User: Which surface of the phenazine biosynthesis protein PhzB 2 does this 64-residue minibinder cover?

Target: MADITGIAETAQSAESAATFAESRGESELRASNRAIVEQYMNTRGQDRLRRHLLFTEDGTGGLWTTETGQPIVITGRDRLGDHGQWSLKCFPDWVWTNIEVFETQDPNHFWVECDGEGTIRFPDYPDGHYRNHFLHSFLFENGKIKRQREFMNPCEQFRALGITVPQVKRADIPT

Starting binder: MLSDEELKEKFDEIRDMINSGDSDEDFSELYSDDFAKELKKLVDQALERGNYYGLPILVFIARI

This is the structural model for those sequences.
Amino acid sequence: MADITGIAETAQSAESAATFAESRGESELRASNRAIVEQYMNTRGQDRLRRHLLFTEDGTGGLWTTETGQPIVITGRDRLGDHGQWSLKCFPDWVWTNIEVFETQDPNHFWVECDGEGTIRFPDYPDGHYRNHFLHSFLFENGKIKRQREFMNPCEQFRALGITVPQVKRADIPT
Amino acid sequence: MLSDEELKEKFDEIRDMINSGDSDEDFSELYSDDFAKELKKLVDQALERGNYYGLPILVFIARI
Repeated sequence: MADITGIAETAQSAESAATFAESRGESELRASNRAIVEQYMNTRGQDRLRRHLLFTEDGTGGLWTTETGQPIVITGRDRLGDHGQWSLKCFPDWVWTNIEVFETQDPNHFWVECDGEGTIRFPDYPDGHYRNHFLHSFLFENGKIKRQREFMNPCEQFRALGITVPQVKRADIPT
Repeated sequence: MLSDEELKEKFDEIRDMINSGDSDEDFSELYSDDFAKELKKLVDQALERGNYYGLPILVFIARI
């Protein structure tokens, strides 16, 4: 009778090889989608007025970290374009920095860790300097962004606008 | 001066308008100086009461 340990190792080895073996089509799709993520994260200045064109027609972009726990989601490439015009006005010199793109096992799914900073301008607020730490996730469909999610600390925007944010004391967090 | 309940209701209406997108014209109205100034009036009332929840200011700045 065959060695049960040898059979298990052979099956695991074959399964591992199949798991690591990505088709040429999947590798090309992953590389193409990754390039779009990098284009998104490196878009600057007036080019931000066209960033929405990276999305599917029905694609969504949103903020997942809100004080209510409810995300704010913009649905549709055209509406994302309208948001982009407003965003450029409010953050005229915004840059993403320290950009790290992470691939997943799905060639259509990516994460990004980054920082960002720039001027923040809102009507009737003094101009401020805004900095934050970010996560972005991207889900692709047919070579376009189907869903983008932004995660960040909204209290940093409040501080940048001169809004007093309550401090939570953590000195005696039960341990 | 709106009550806490009235403020919450106003912020919920703004968030639903963004998420539901009743019409493209209504959506475009969210991105105007006039709307931003009205939003600030609501935010000021909420902050005067120490209330940060439901603030729609995130709509204008939170997604870059």

Advisor: It covers the target's Ile72–Ile74 strand, the helix bearing Arg79, His83 and Trp86, the Phe122–Tyr125 loop, and the stretch around Phe158. The binder's tail reaches in among target Phe91, Trp94 and Trp96. All structures and binding outcomes here are computed and would need testing at the bench.

User: Binder Ala36 packs against target Trp86 and Pro123. How does A36K change predicted affinity?

Advisor: It falls sharply, and no reliable pose emerges. A long, charged lysine probably cannot fit where a methyl group sits between two rings.

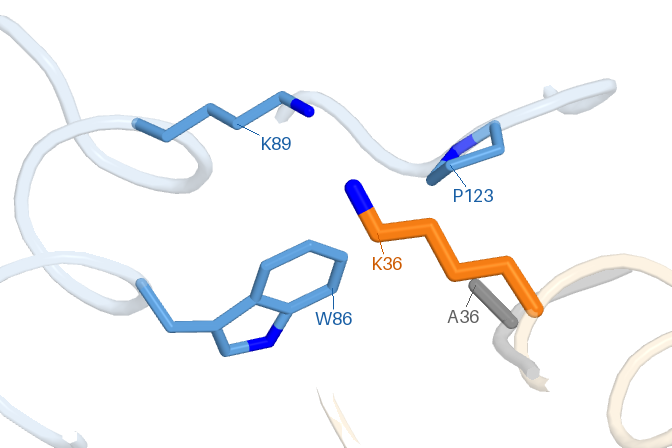
A36K on the earlier pose near target Trp86, Lys89 and Pro123, with the old side chain gray, the new orange and the target blue. These views use one predicted model apiece and draw its polar contacts as dashes; the text goes by what most predictions agree on, which may be fewer bonds.

User: Binder Gly54 grazes target Glu67, and Phe60 has no steady target contact. Is G54W+F60N worth pursuing?

Advisor: No, predicted binding is far worse, with no dependable pose. Tryptophan may crowd the binder's loop, or asparagine may weaken its helix; the pair leaves this unresolved.

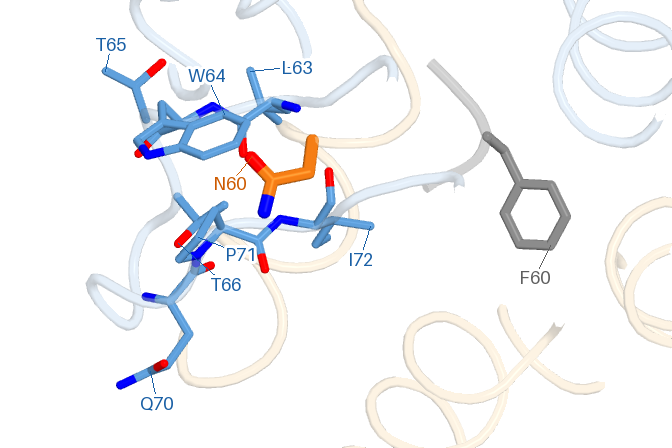
F60N on the earlier pose near target Leu63, Thr66 and Ile72.

User: Should F60T, at that same position, be avoided?

Advisor: Yes, predicted binding drops. Threonine touches target Leu63 and Ile72, while binder Ser28 loses its hydrogen bond to target Asp82. A small, branched residue may support the helix less well than phenylalanine.

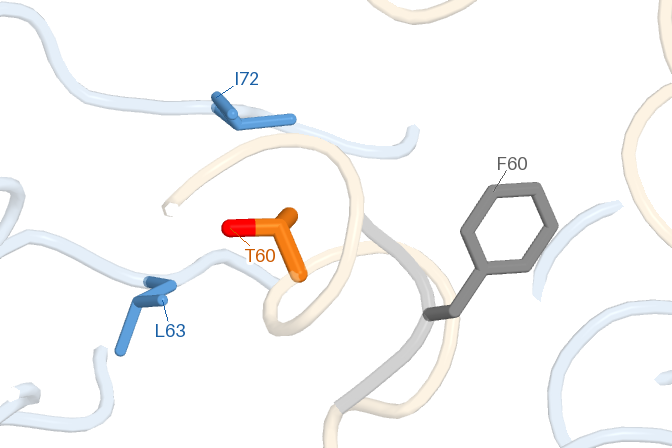
F60T near target Leu63 and Ile72, with the old binder laid onto the new pose.

User: Binder Leu47 rests on target Ile163, and Leu58 brushes target Gln157. Is L47A+L58H stronger, weaker or unchanged?

Advisor: Much weaker in the prediction, without a credible pose. Removing two leucines plausibly costs hydrophobic packing, though neither edit can be singled out.

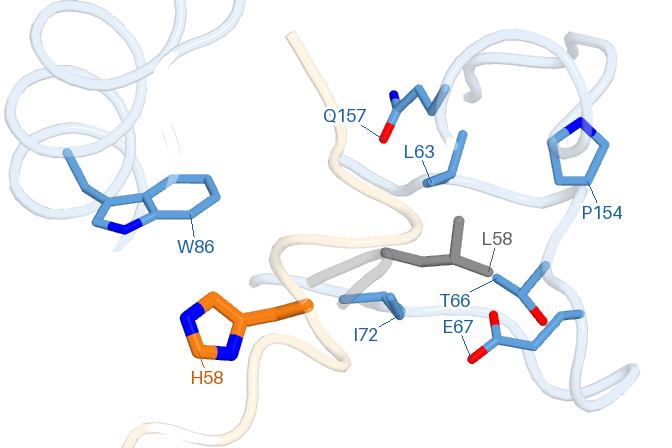
L58H near target Thr66, Pro154 and Gln157.

User: Binder Arg15 only skims target Gln70 and Ile72, as Leu58 does Gln157. Briefly, what is expected of R15H+L58S?

Advisor: Diminished binding is expected. Histidine hydrogen-bonds to target Gln70 and the Pro71 backbone, and serine to target Glu67. However, binder Ile18 leaves target Ile72, and the Ser28 bond goes. The new polar contacts apparently fail to compensate.

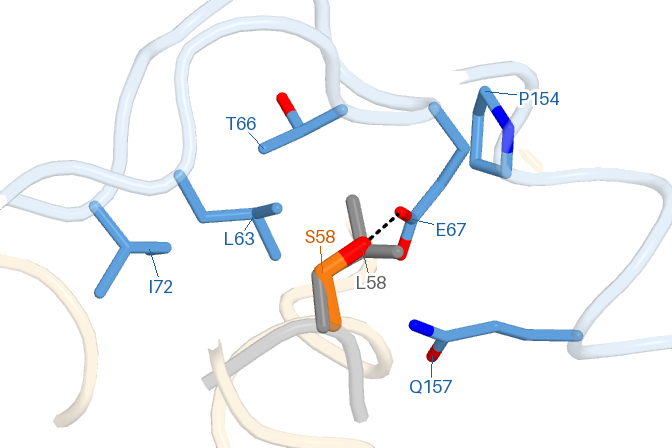
L58S near target Thr66, Glu67 and Gln157.

User: Binder Arg63 hydrogen-bonds to target Tyr40 and Gln148 and lies near the like-charged target Arg51. What does R63Y do to predicted affinity?

Advisor: It holds about steady. Tyrosine keeps the Gln148 bond and a backbone bond to target His83, and packs on target Ile74 and Glu150. Arginine's charge seems dispensable.

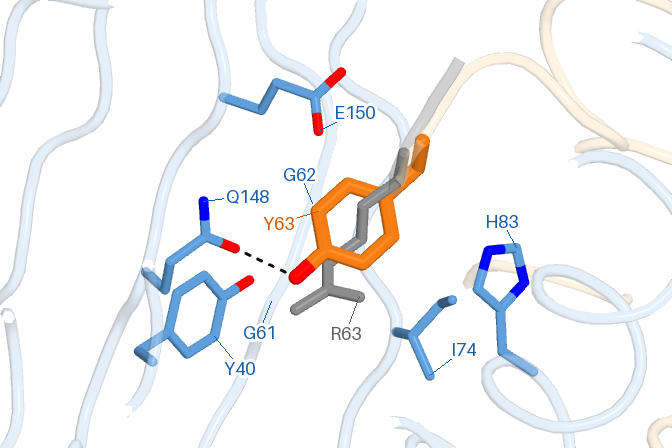
R63Y near target Tyr40, His83, Gln148 and Glu150.

User: Binder Ala62 makes only glancing contact with target Gln157. Is A62L worth pursuing?

Advisor: Yes, it is predicted to bind better and becomes the running best. Leucine packs against target Cys90, Phe91, Phe122 and Gln157, and its backbone bonds to Gln157. It likely fills space that alanine leaves empty.

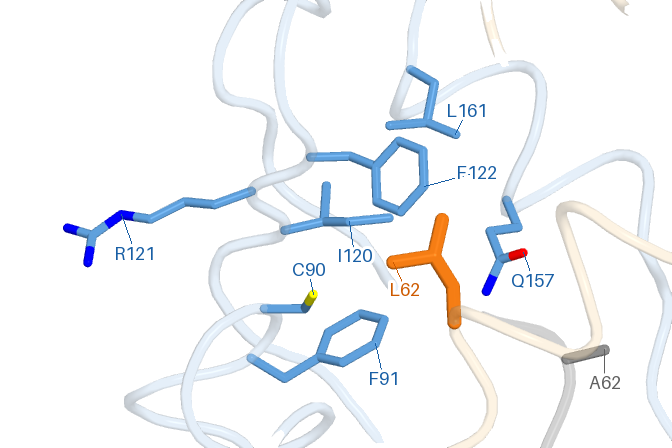
A62L near target Cys90, Phe91, Phe122 and Gln157, with the old binder laid onto the new pose.

User: Binder Phe27 lies against target Ile74 and Arg79. Should F27P be avoided?

Advisor: Yes, predicted binding drops steeply. Proline touches only Arg79. Binder Ser23 and Asp24 lose their hydrogen bond and salt bridge to that arginine, and binder Tyr31 its bond to target His83. Proline probably distorts the helix besides removing the aromatic ring.

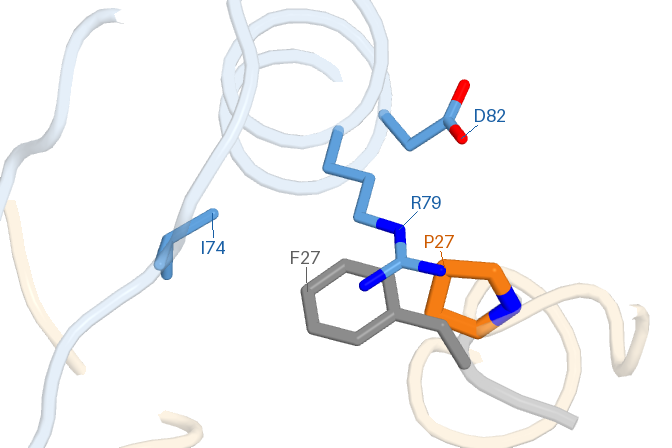
F27P near target Ile74, Arg79 and Asp82.

User: Binder Lys40 packs along target Asp124 and Tyr125. Does K40Y count as stronger, weaker or unchanged?

Advisor: Far weaker by prediction, with no trustworthy pose. A flexible, positive side chain may suit this acidic loop better than a rigid ring.

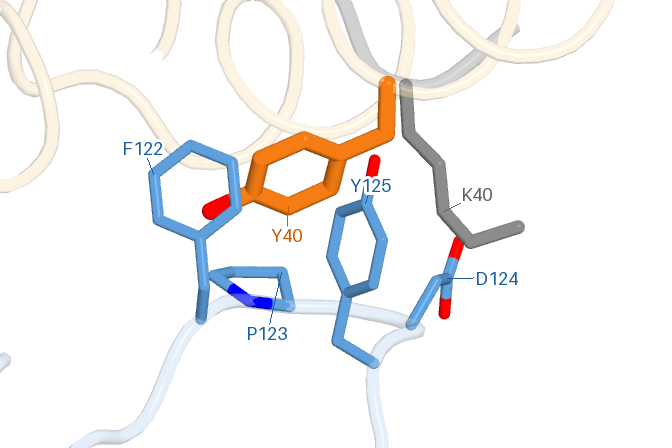
K40Y on the earlier pose near target Asp124 and Tyr125.

User: Binder Pro56 touches target Thr66 and Glu67. In short, what is the expected effect of P56M?

Advisor: It is expected to enhance binding, and joins A62L in the running best. Methionine keeps both contacts and adds target Leu63 and Pro154, while binder Tyr52 gains contacts with target Phe158 and Thr164. Longer reach is the likely advantage.

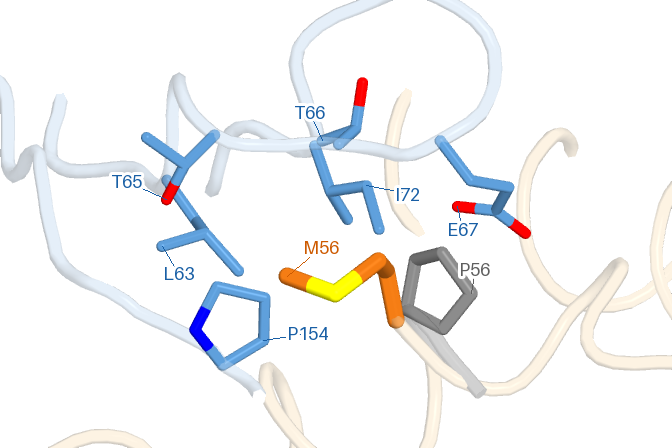
P56M near target Leu63, Thr66, Glu67 and Pro154.

User: Binder Ser20 has no lasting target contact, while Arg63 now bonds to target Gln148 and forms a salt bridge with Glu150. How does predicted affinity respond to S20N+R63G?

Advisor: It rises, and both edits enter the running best. Asparagine makes no steady contact either. Glycine gives up the side-chain interactions but keeps backbone bonds to target His83 and Ser87. It may let the tail settle more easily, but the contacts don't explain the gain, and neither edit is tested alone.

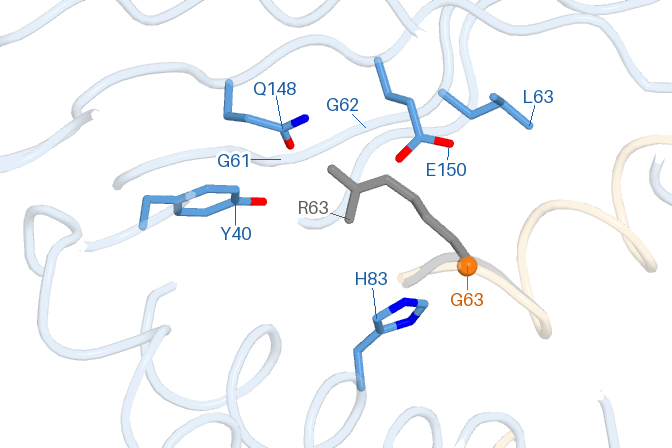
R63G near target His83, Gln148 and Glu150.

User: Binder Leu39 just reaches target Phe122, and Lys40 lies along target Asp124 and Tyr125. Is L39F+K40E worth pursuing?

Advisor: No, it is predicted to bind far worse, and the pose is uncertain. Glutamate may repel Asp124, consistent with a preference for lysine, but phenylalanine's bulk could also contribute.

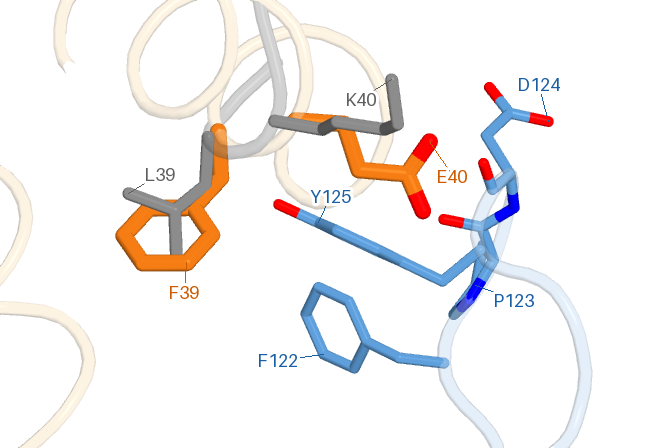
L39F+K40E on the earlier pose near target Phe122, Asp124 and Tyr125.

User: Binder Met56 contacts target Leu63, Thr66, Glu67 and Pro154. Should M56V be avoided?

Advisor: Yes, modelled binding declines. Valine misses target Leu63, as proline does, and binder Leu62 loses its contact with target Ile120. This again suggests that length matters at 56.

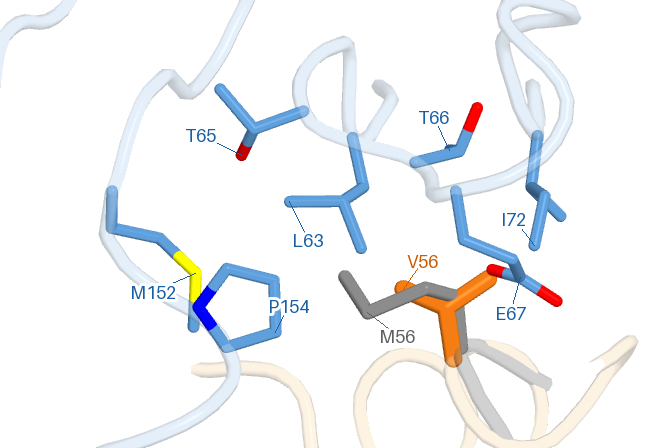
M56V near target Leu63, Thr66, Glu67 and Pro154.

User: Binder Leu62 sits among target Cys90, Phe91, Ile120, Phe122, Gln157 and Leu161. Where does L62Q belong: stronger, weaker or unchanged?

Advisor: Essentially unchanged in the prediction, so leucine stays. Glutamine packs on Phe91, Phe122 and Leu161 and hydrogen-bonds to Gln157. Filling the space seems to matter more than being purely hydrophobic.

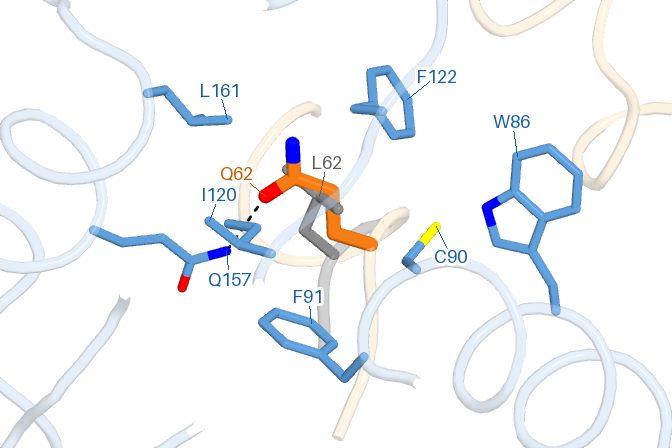
L62Q near target Phe91, Phe122, Gln157 and Leu161.

User: Binder Ser28 hydrogen-bonds to target Asp82 in the running best. What is the short answer on S28E?

Advisor: Little effect is expected, and serine stays. The bond gives way to neighbouring negative charges, so this contact probably contributes little.

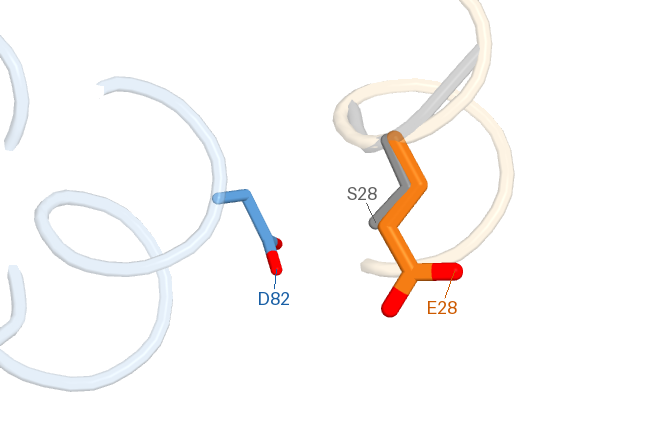
S28E beside target Asp82.

User: Binder Leu47 leans on target Ile163. What happens to predicted affinity with L47R?

Advisor: It falls. Arginine still touches Ile163, and binder Arg15 gains a salt bridge to target Glu67. A charged side chain is presumably a poorer partner for isoleucine.

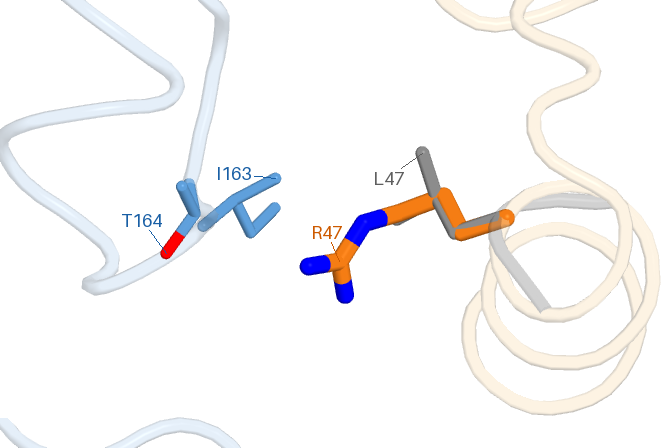
L47R near target Ile163 and Thr164.

User: Which design is best overall?

Advisor: The one carrying S20N+P56M+A62L+R63G, which has a confidently modelled interface and is predicted to bind far better than the start.

Its sequence: MLSDEELKEKFDEIRDMINNGDSDEDFSELYSDDFAKELKKLVDQALERGNYYGLMILVFILGI

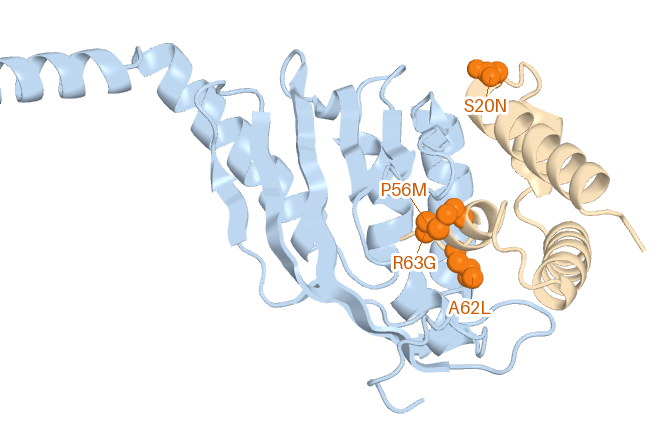
The final complex, with the target pale blue, the binder pale orange and the changed side chains as orange spheres.

User: What does this target want from a binder?

Advisor: The predictions favor filling the space around the binder's last helix and tail: a long side chain like methionine at 56, reaching target Leu63, and leucine or glutamine at 62, against target Phe91 and Phe122. Glycine at 63 fits, though its benefit is seen only alongside Asn20. Binder Ile64 sits among target aromatics, and Asp24 and Tyr31 hold the target's Arg79–Trp86 helix, but none of these three is varied.

They also favor keeping phenylalanine at binder positions 27 and 60, small alanine at 36, lysine at 40 and leucine at 47. Avoid proline at 27, a long charged residue at 36, tyrosine and probably glutamate at 40, arginine at 47, and short side chains at 56 or 60. Replacing Leu58 also looks risky, although that evidence comes only from paired edits.